# Fitting an antibody Fv to the strand and glycine tail of ThiS

This site asks a binder to handle two kinds of chemistry at once. One is a strand surface where hydrophobic side chains lie among charged ones, so covering the former means accommodating the latter. The other is a glycine-rich tail that offers little but backbone to hold. The target is ThiS, a bacterial thiamine biosynthesis protein.

Target sequence: MQITVNGEKREVRPGTTVAGLLKELGIDYRYMALERNRIIVPKQEYEKVVLQEGDEIEVVRFVGGG

Starting heavy and light variable domains: VH: QVQLVQSGAEVKKPGSSVKVSCKASGGSGRTLAANWVRQAPGQGLEWMGGIILIEDTVNYAQKFQGRVTITADKSTSTAYMELSSLRSEDTAVYYCARQFKTGIPGDDWEYVWGQGTTVTVSS VL: QSVLTQPPSASGTPGQRVTISCSGSSSNIGSEYVNWYQQLPGTAPKLLIYDDNKRYSGVPDRFSGSKSGTSASLAISGLQSEDEADYYCAAWDDSLNSEVFGGGIKLTVL

The predicted pose of the binder on its target:
Amino acid sequence: MQITVNGEKREVRPGTTVAGLLKELGIDYRYMALERNRIIVPKQEYEKVVLQEGDEIEVVRFVGGG
Amino acid sequence: QVQLVQSGAEVKKPGSSVKVSCKASGGSGRTLAANWVRQAPGQGLEWMGGIILIEDTVNYAQKFQGRVTITADKSTSTAYMELSSLRSEDTAVYYCARQFKTGIPGDDWEYVWGQGTTVTVSS
Amino acid sequence: QSVLTQPPSASGTPGQRVTISCSGSSSNIGSEYVNWYQQLPGTAPKLLIYDDNKRYSGVPDRFSGSKSGTSASLAISGLQSEDEADYYCAAWDDSLNSEVFGGGIKLTVL
């Protein structure tokens, strides 16, 4: 199934979670924020939220301060 | 492009407090984070603390813990830093630096510094 | 004393490549991303490099960042007179729970 990550199209397996996506991207999520369809996903939800076809994912690392 | 305008210079007596504002104007970005960094005359940069607005998380450098308060008012797009119990060594230029998420998917944030606010602490 | 160590000054001539160093520890540079800031005389700092080696928007490709172990470097190729400024490295420090800066390095273009 196809999603968009920071404006670039990406294929992921059906059933992939937000946590699974970040692992595939090699992203350490301690110091970043993630939006799914313009809604913040809390970090405690990363293992629970299952990606859907056409999801728009935005990942932003913080500059400075953490 | 987003611009940051900080409040004007202040002259303060030891033991008093100062509250510096940092207002965003221009652009359409959403504030993700704000950091406060100061620079004493002829010295380097020193991080004081920051707020991650989308997580409502505030961190303070241990040196300033108990004297610094960092807040934000989302309705006015203004970040604040208040430093209490001022001493002469707090004489410095105080900068805000803010990270903004633009409205364009797949791209981009901006990291913008204010012009600085000179705080002079003298008796 | 700054937590990250930078030499106090460096110099170069126009067209030269210069490298500006930054030394830290396992609690900061060794485990966290490094950012670089440029401060032109009389102005606020601005972001040059983030996440060790990524150029911020609008930064010329003659600026580059790198990291090895607990040390980071900023390289400036094709040095220009407008590159005369103070340069700061910064990183989060896990043990201090704080952002830490280098003491700054004054680059003079001769």
């Amino acid at each position: 199934m196809q999603i968009t990550v920071n404006g670039e199209k990406r294929e992921v397996r059906p059933g992939t979670t937000v946590a699974g996506l970040l692992k595939e991207l090699g992203i350490d999520y301690r110091y970043m924020a993630l939006e799914r369809n313009r809604i913040i996903v809390p970090k405690q939800e990363y293992e629970k939220v299952v990606l859907q076809e056409g999801d728009e994912i935005e990942v932003v690392r913080f500059v400075g301060g953490g | 492009q987003v611009q940051l305008v900080q409040s004007g210079a202040e002259v303060k007596k030891p033991g008093s407090s100062v509250k510096v504002s940092c207002k965003a104007s221009g652009g359409s970005g959403r504030t993700l984070a704000a950091n406060w960094v100061r620079q004493a005359p002829g010295q380097g940069l020193e991080w004081m603390g920051g707020i991650i607005l989308i997580e409502d998380t505030v961190n303070y450098a241990q040196k300033f813990q108990g004297r610094v308060t960092i807040t934000a008012d989302k309705s006015t797009s203004t970040a604040y830093m208040e430093l209490s119990s001022l001493r002469s060594e707090d004489t410095a230029v105080y900068y805000c630096a803010r990270q903004f998420k633009t409205g364009i998917p797949g791209d981009d944030w901006e990291y913008v510094w204010g012009q600085g606010t000179t705080v002079t602490v003298s008796s | 004393q700054s937590v990250l160590t930078q030499p106090p000054s460096a110099s170069g001539t126009p067209g030269q490549r210069v490298t500006i160093s930054c030394s830290g520890s396992s609690s900061n540079i060794g485990s966290e991303y490094v950012n670089w800031y440029q401060q032109l005389p009389g102005t606020a700092p601005k972001l040059l490099i983030y996440d060790d080696n990524k150029r911020y928007s609008g930064v010329p490709d003659r600026f580059s960042g790198s990291k090895s172990g607990t040390s980071a470097s900023l390289a400036i190729s094709g040095l220009q007179s407008e590159d005369e400024a103070d340069y700061y490295c910064a990183a989060w420090d896990d043990s201090l729970n704080s952002e830490v800066f280098g003491g700054g390095i004054k680059l003079t273009v001769l």

All structures and binding effects here are computed predictions, not laboratory measurements. Numbering runs sequentially along each chain.

At the start, heavy Gln99 hydrogen-bonds to the backbone of target Arg61 and Val63, and light Glu99 to that of target Gly65. Heavy Arg30, heavy Glu55 and light Asp51 form salt bridges with target Glu35, Lys43 and Arg61, respectively.

## Trial 1: heavy Ile52 to Lys, Gly106 to Leu

The predicted affinity conferred by lysine in place of heavy Ile52 and leucine in place of heavy Gly106 far exceeds that of the starting design. In CDR-H2, Lys52 keeps the contact with target Phe62 and adds a hydrogen bond to the backbone of target Gly66. In CDR-H3, glycine only grazes target Asn6 and Glu58, whereas leucine lies against Val59, Val60 and Arg61. Burying that strand plausibly helps, though the two contributions cannot be separated. This becomes the running best.

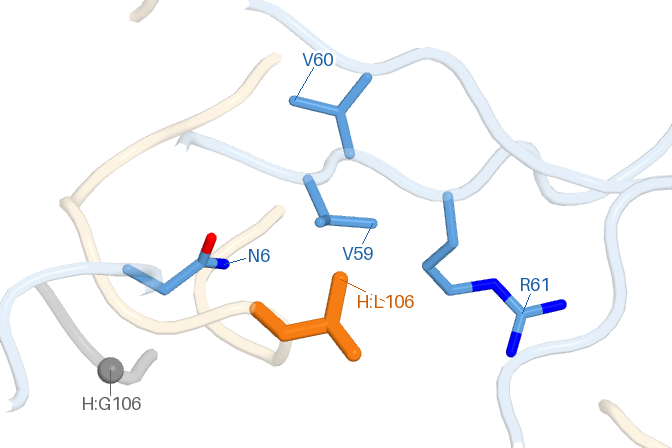
Leucine (orange) in place of heavy Gly106 (gray, old binder overlaid on the new pose), with target Asn6, Val59, Val60 and Arg61 in blue. Throughout, dashed lines are the polar contacts of just the one model drawn; some don't hold up in repeat predictions, and the text doesn't count them.

## Trial 2: heavy Lys52 to Ile, Gln99 to Glu, Trp109 to Leu

Isoleucine in place of heavy Lys52, glutamate in place of heavy Gln99 and leucine in place of heavy Trp109 are predicted to leave the binder holding the target far less tightly. Ile52 touches target Gly66 without bonding to it. In CDR-H3, Glu99 trades the backbone bond at target Arg61 for one at Gly64, and Leu109 loses tryptophan's contact with target Val63. Glutamine can both donate and accept hydrogen bonds while a carboxylate only accepts, which may explain part of the drop. No edit is kept.

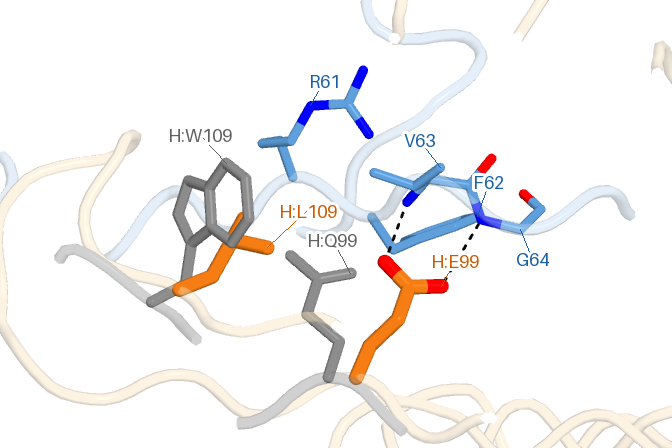
Glutamate in place of heavy Gln99 and leucine in place of heavy Trp109, with target Arg61 through Gly64.

## Trial 3: heavy Trp109 to Asp; light Glu99 to Gly

With aspartate in place of heavy Trp109 and glycine in place of light Glu99, the modelled target is engaged worse than by the running best. Asp109 gives up target Val63. In CDR-L3, Gly99 loses the contacts with target Gly64 and Gly65, including the hydrogen bond. Either loss could loosen the tail, and both edits are dropped.

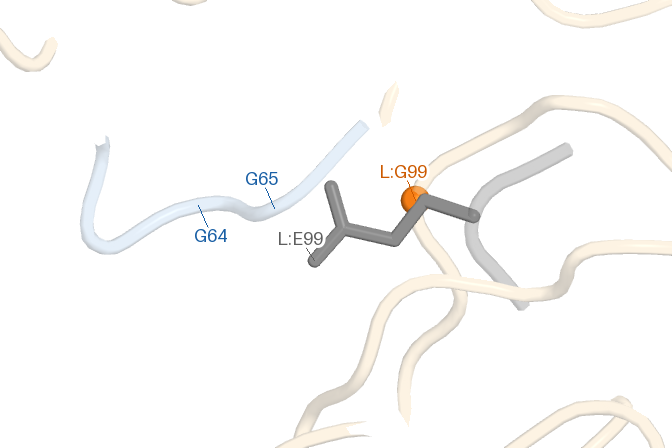
Glycine in place of light Glu99, with target Gly64 and Gly65.

## Trial 4: heavy Ile104 to Leu, Tyr111 to Leu

The computed affinity conferred by leucine in place of both heavy Ile104 and heavy Tyr111 exceeds that of the running best. Leu104 retains a bond from its backbone to target Asn6 but no longer rests against it. Leu111 loses tyrosine's glancing contact with target Val63 and Gly64. The contacts do not explain the gain. Both CDR-H3 edits carry forward.

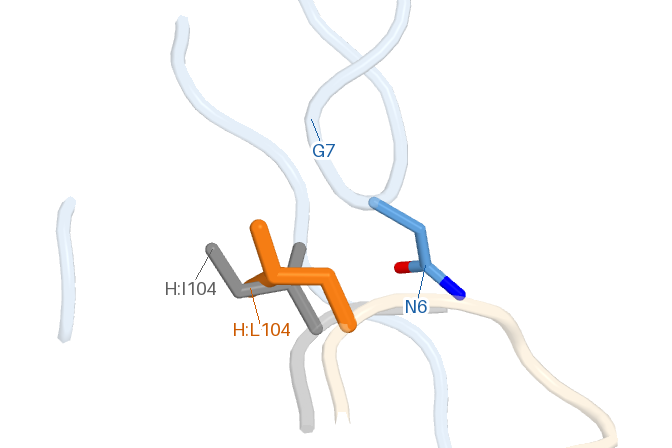
Leucine in place of heavy Ile104, with target Asn6 and Gly7.

## Trial 5: heavy Gln99 to Glu, Leu106 to Gly

Glutamate in place of heavy Gln99 and glycine in place of heavy Leu106 are expected to leave the target bound far less tightly. Glu99 again lacks the bond to target Arg61, and Gly106 uncovers target Val59 through Arg61. A new salt bridge from heavy Lys101 to target Glu58 apparently cannot compensate. The running best stands.

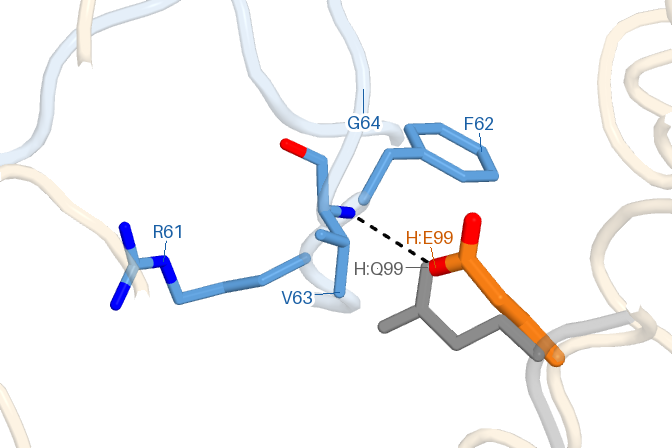
Glutamate in place of heavy Gln99, with target Arg61 through Gly64.

## Trial 6: heavy Gln99 to Asp; light Tyr33 to Phe, Asn35 to Leu

With aspartate in place of heavy Gln99, phenylalanine in place of light Tyr33 and leucine in place of light Asn35, predicted engagement is worse than for the running best. Asp99 keeps the bond to target Val63 but loses Arg61 and Phe62. Both CDR-L1 positions keep their previous contacts, so suspicion falls on the short, acidic aspartate. The edits are discarded.

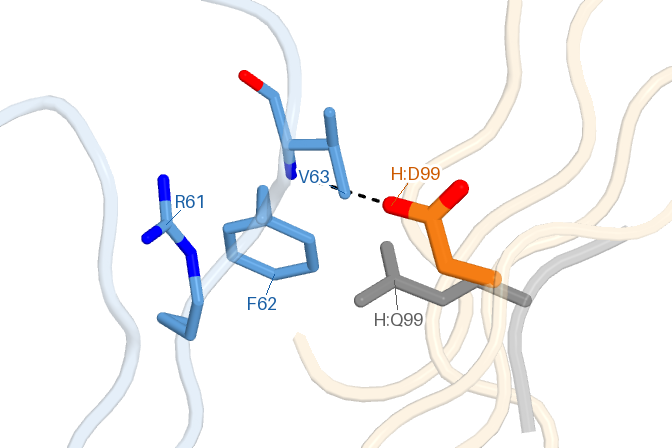
Aspartate in place of heavy Gln99, with target Arg61, Phe62 and Val63.

## Trial 7: heavy Pro105 to Tyr, Leu106 to Phe; light Tyr50 to Leu

The predicted affinity conferred by tyrosine in place of heavy Pro105, phenylalanine in place of heavy Leu106 and leucine in place of light Tyr50 trails that of the running best. Tyr105 gains a hydrogen bond to target Glu8, and Phe106 extends its reach to target Ile27 and Met32. In the light framework, however, Leu50 only brushes target Val63, which tyrosine covers. That loss, or the loss of proline's rigidity, may outweigh the additions. Nothing carries forward.

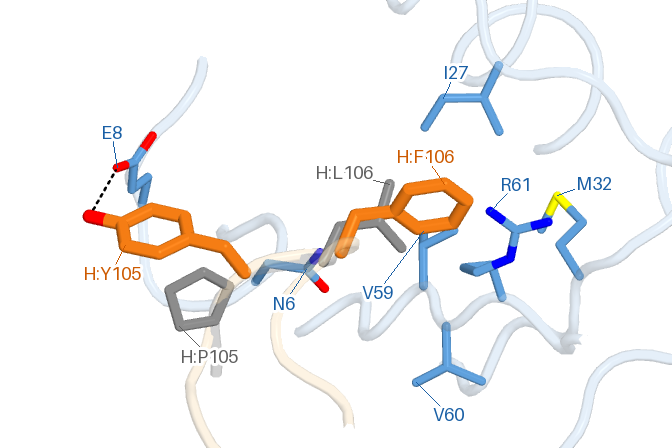
Tyrosine in place of heavy Pro105 and phenylalanine in place of heavy Leu106, with target Glu8, Ile27, Met32 and Val59 through Arg61.

## Trial 8: heavy Arg30 to Asn, Leu106 to Trp; light Glu32 to Trp

Asparagine in place of heavy Arg30, with tryptophan in place of both heavy Leu106 and light Glu32, is predicted to leave binding about as tight. In CDR-H1, Asn30 forfeits salt bridges to target Glu35 and Glu58. Trp106 gains target Ile27 but loses Val60. Light Trp32 replaces polar bonds to target Arg30 and Tyr31 with surface contact and also reaches Gly65. Added burial may offset the lost charge pairs. The running best is unchanged.

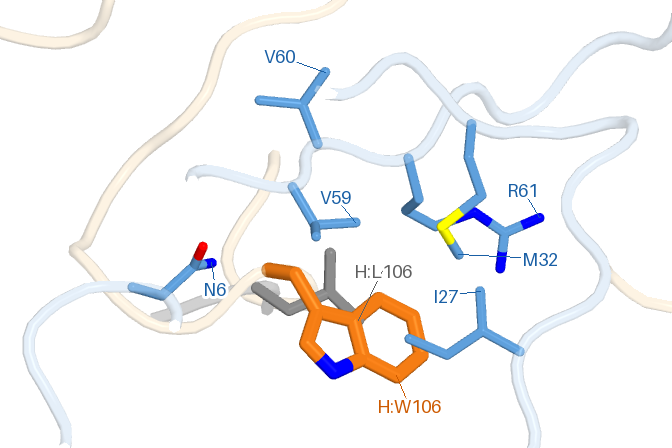
Tryptophan in place of heavy Leu106, with target Ile27, Met32 and Val59 through Arg61.

## Trial 9: heavy Arg30 to Lys, Leu32 to Val; light Glu32 to Arg

With lysine in place of heavy Arg30, valine in place of heavy Leu32 and arginine in place of light Glu32, the modelled target is engaged about as well as by the running best. Heavy Val32 still meets target Val60 and Phe62. Heavy Lys30 loses the salt bridges, and light Arg32 puts a like charge beside target Arg30. These charge pairs seem to matter little, perhaps because water screens them. The edits are not retained.

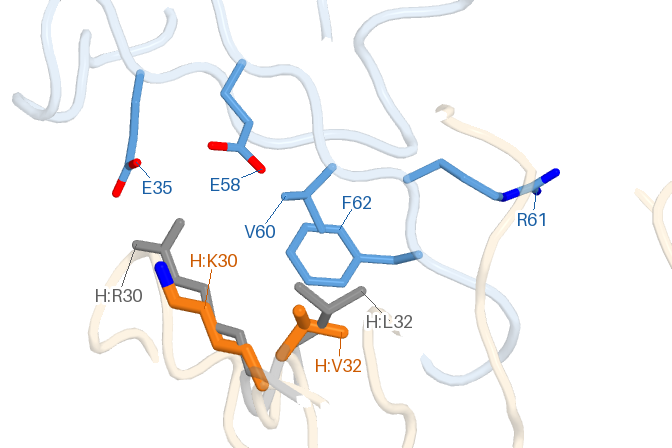
Lysine in place of heavy Arg30 and valine in place of heavy Leu32, with target Glu35, Glu58, Val60 and Phe62.

## Trial 10: heavy Leu106 to Ser; light Tyr33 to Val

The computed affinity conferred by serine in place of heavy Leu106 and valine in place of light Tyr33 trails that of the running best. Light Val33 preserves the contacts with target Tyr31, but small, polar Ser106 lets go of target Val59 through Arg61. This suggests that the strand needs hydrophobic cover. Both edits are dropped.

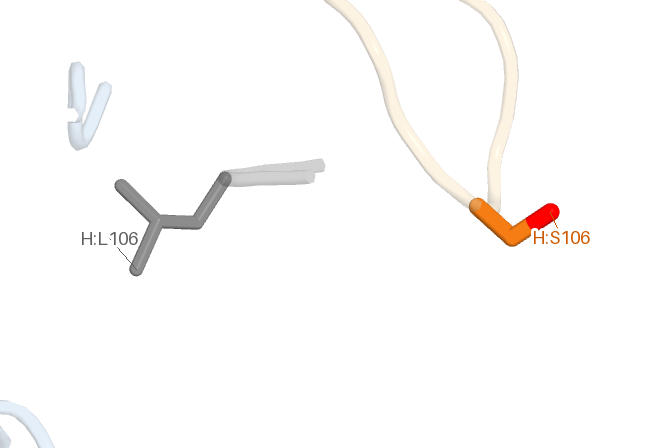
Serine in place of heavy Leu106, with the old binder overlaid on the new pose.

## Trial 11: heavy Trp109 to Ile; light Asp51 to Tyr

Isoleucine in place of heavy Trp109 and tyrosine in place of light Asp51 are expected to leave the target held less tightly. Ile109 keeps target Val63 but loses Arg61. In CDR-L2, Tyr51 spreads over target Arg61 through Val63 and bonds to the Phe62 backbone, at the price of the Arg61 salt bridge. That arginine may prefer an acidic partner and a neighbouring indole ring. The running best stays.

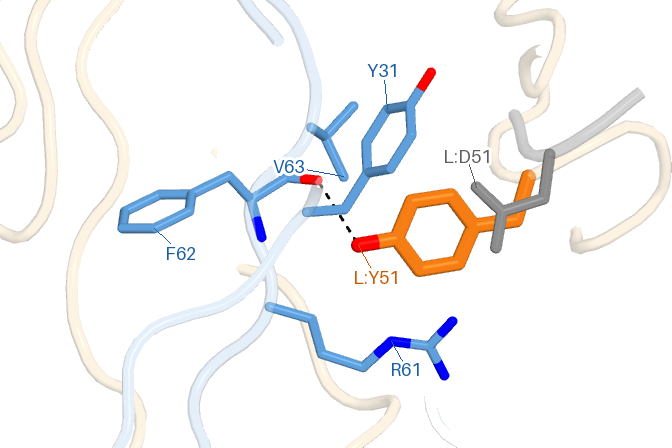
Tyrosine in place of light Asp51, with target Tyr31 and Arg61 through Val63.

## Trial 12: heavy Leu32 to Met, Glu55 to Arg; light Tyr33 to Phe

With methionine in place of heavy Leu32, arginine in place of heavy Glu55 and phenylalanine in place of light Tyr33, predicted engagement is worse than for the running best. Heavy Met32 and light Phe33 each add contact with target Arg61. In CDR-H2, Arg55 turns the salt bridge with target Lys43 into a meeting of positive charges, the likeliest cost. None is kept.

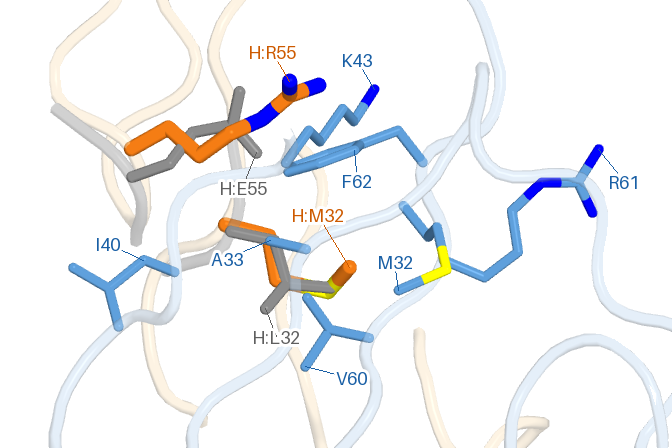
Methionine in place of heavy Leu32 and arginine in place of heavy Glu55, with target Ala33, Lys43 and Val60 through Phe62.

## Trial 13: heavy Thr102 to Val, Leu111 to Ile; light Asp94 to Ser

The predicted affinity conferred by valine in place of heavy Thr102, isoleucine in place of heavy Leu111 and serine in place of light Asp94 roughly equals that of the running best. Heavy 102 and light 94 make no lasting target contact in either form. Ile111 reaches target Val63 with no evident benefit. The edits are set aside.

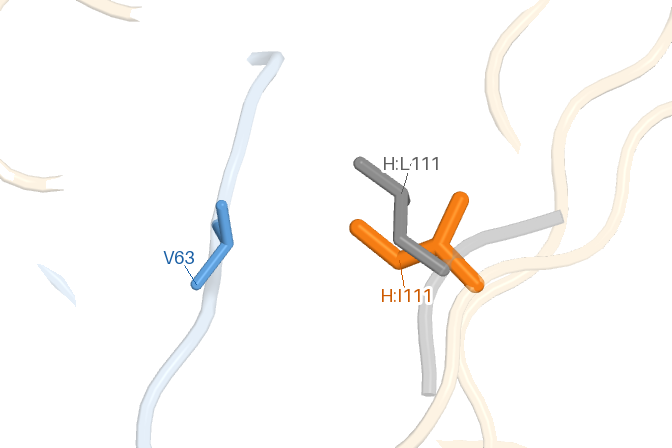
Isoleucine in place of heavy Leu111, with target Val63.

## Trial 14: heavy Ile54 to Leu; light Tyr33 to Asn

Leucine in place of heavy Ile54 and asparagine in place of light Tyr33 are predicted to leave the target bound about as tightly. Leu54 still meets target Glu35 and Val60, and Asn33 still meets target Tyr31. The hydrogen bond there uses the binder's backbone, which may explain the tolerance. Neither edit carries forward.

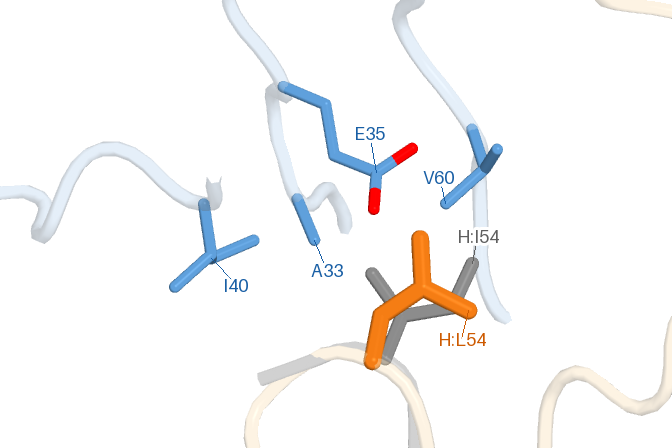
Leucine in place of heavy Ile54, with target Ala33, Glu35, Ile40 and Val60.

## Trial 15: heavy Lys52 to Asn, Ile54 to Val; light Trp92 to Arg

With asparagine in place of heavy Lys52, valine in place of heavy Ile54 and arginine in place of light Trp92, the modelled target is engaged better than by the running best. Asn52 keeps target Phe62 without the Gly66 bond, so that bond appears dispensable. Val54 keeps target Val60 and exchanges Glu35 for Ala33 and Phe62, plausibly a better match for a nonpolar side chain. In CDR-L3, Arg92 loses target Gly65 but retains Gly66, which heavy Trp47 now touches too. No edit can be credited alone, and all three are kept.

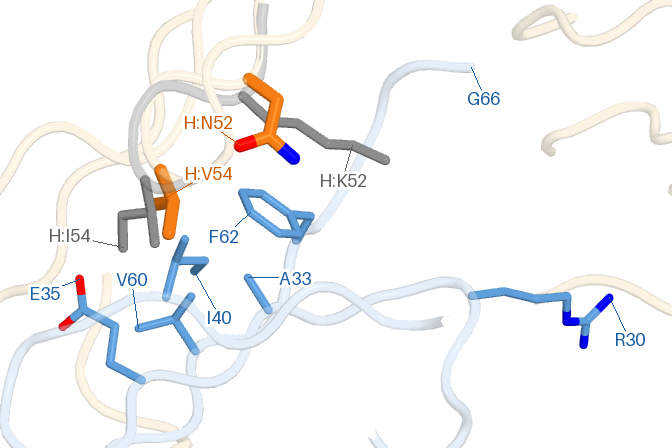
Asparagine in place of heavy Lys52 and valine in place of heavy Ile54, with target Ala33, Glu35, Val60, Phe62 and Gly66.

## What this target wants

The overall best is the trial 15 design, predicted to bind far better than the start. It differs by heavy Asn52, Val54, Leu104, Leu106 and Leu111, and light Arg92.

Final sequence: VH: QVQLVQSGAEVKKPGSSVKVSCKASGGSGRTLAANWVRQAPGQGLEWMGGINLVEDTVNYAQKFQGRVTITADKSTSTAYMELSSLRSEDTAVYYCARQFKTGLPLDDWELVWGQGTTVTVSS VL: QSVLTQPPSASGTPGQRVTISCSGSSSNIGSEYVNWYQQLPGTAPKLLIYDDNKRYSGVPDRFSGSKSGTSASLAISGLQSEDEADYYCAARDDSLNSEVFGGGIKLTVL

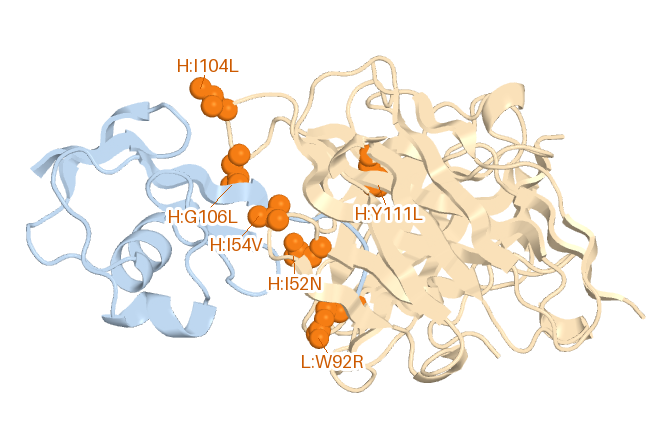
The final complex, with the target pale blue, the binder pale orange and side chains that differ from the start as orange spheres.

Every trial combines edits, so preferences at single positions are inferences. The predictions favor hydrophobic cover over target Val59 through Val63: leucine at heavy 106, aliphatic residues at heavy 32 and 54, tryptophan at heavy 109 and possibly tyrosine at light 50. For the target's exposed backbone, they favor an amide at heavy Gln99 and a carboxylate at light Glu99. They also favor keeping light Asp51 opposite target Arg61 and heavy Glu55 opposite target Lys43. Heavy 30, light 32 and light 33 appear more forgiving.

The predictions disfavor glycine or serine at heavy 106, acids at heavy 99, smaller residues at heavy 109, glycine at light 99 and a positive charge at heavy 55. They give no reason to pursue extra contacts at the expense of these anchors.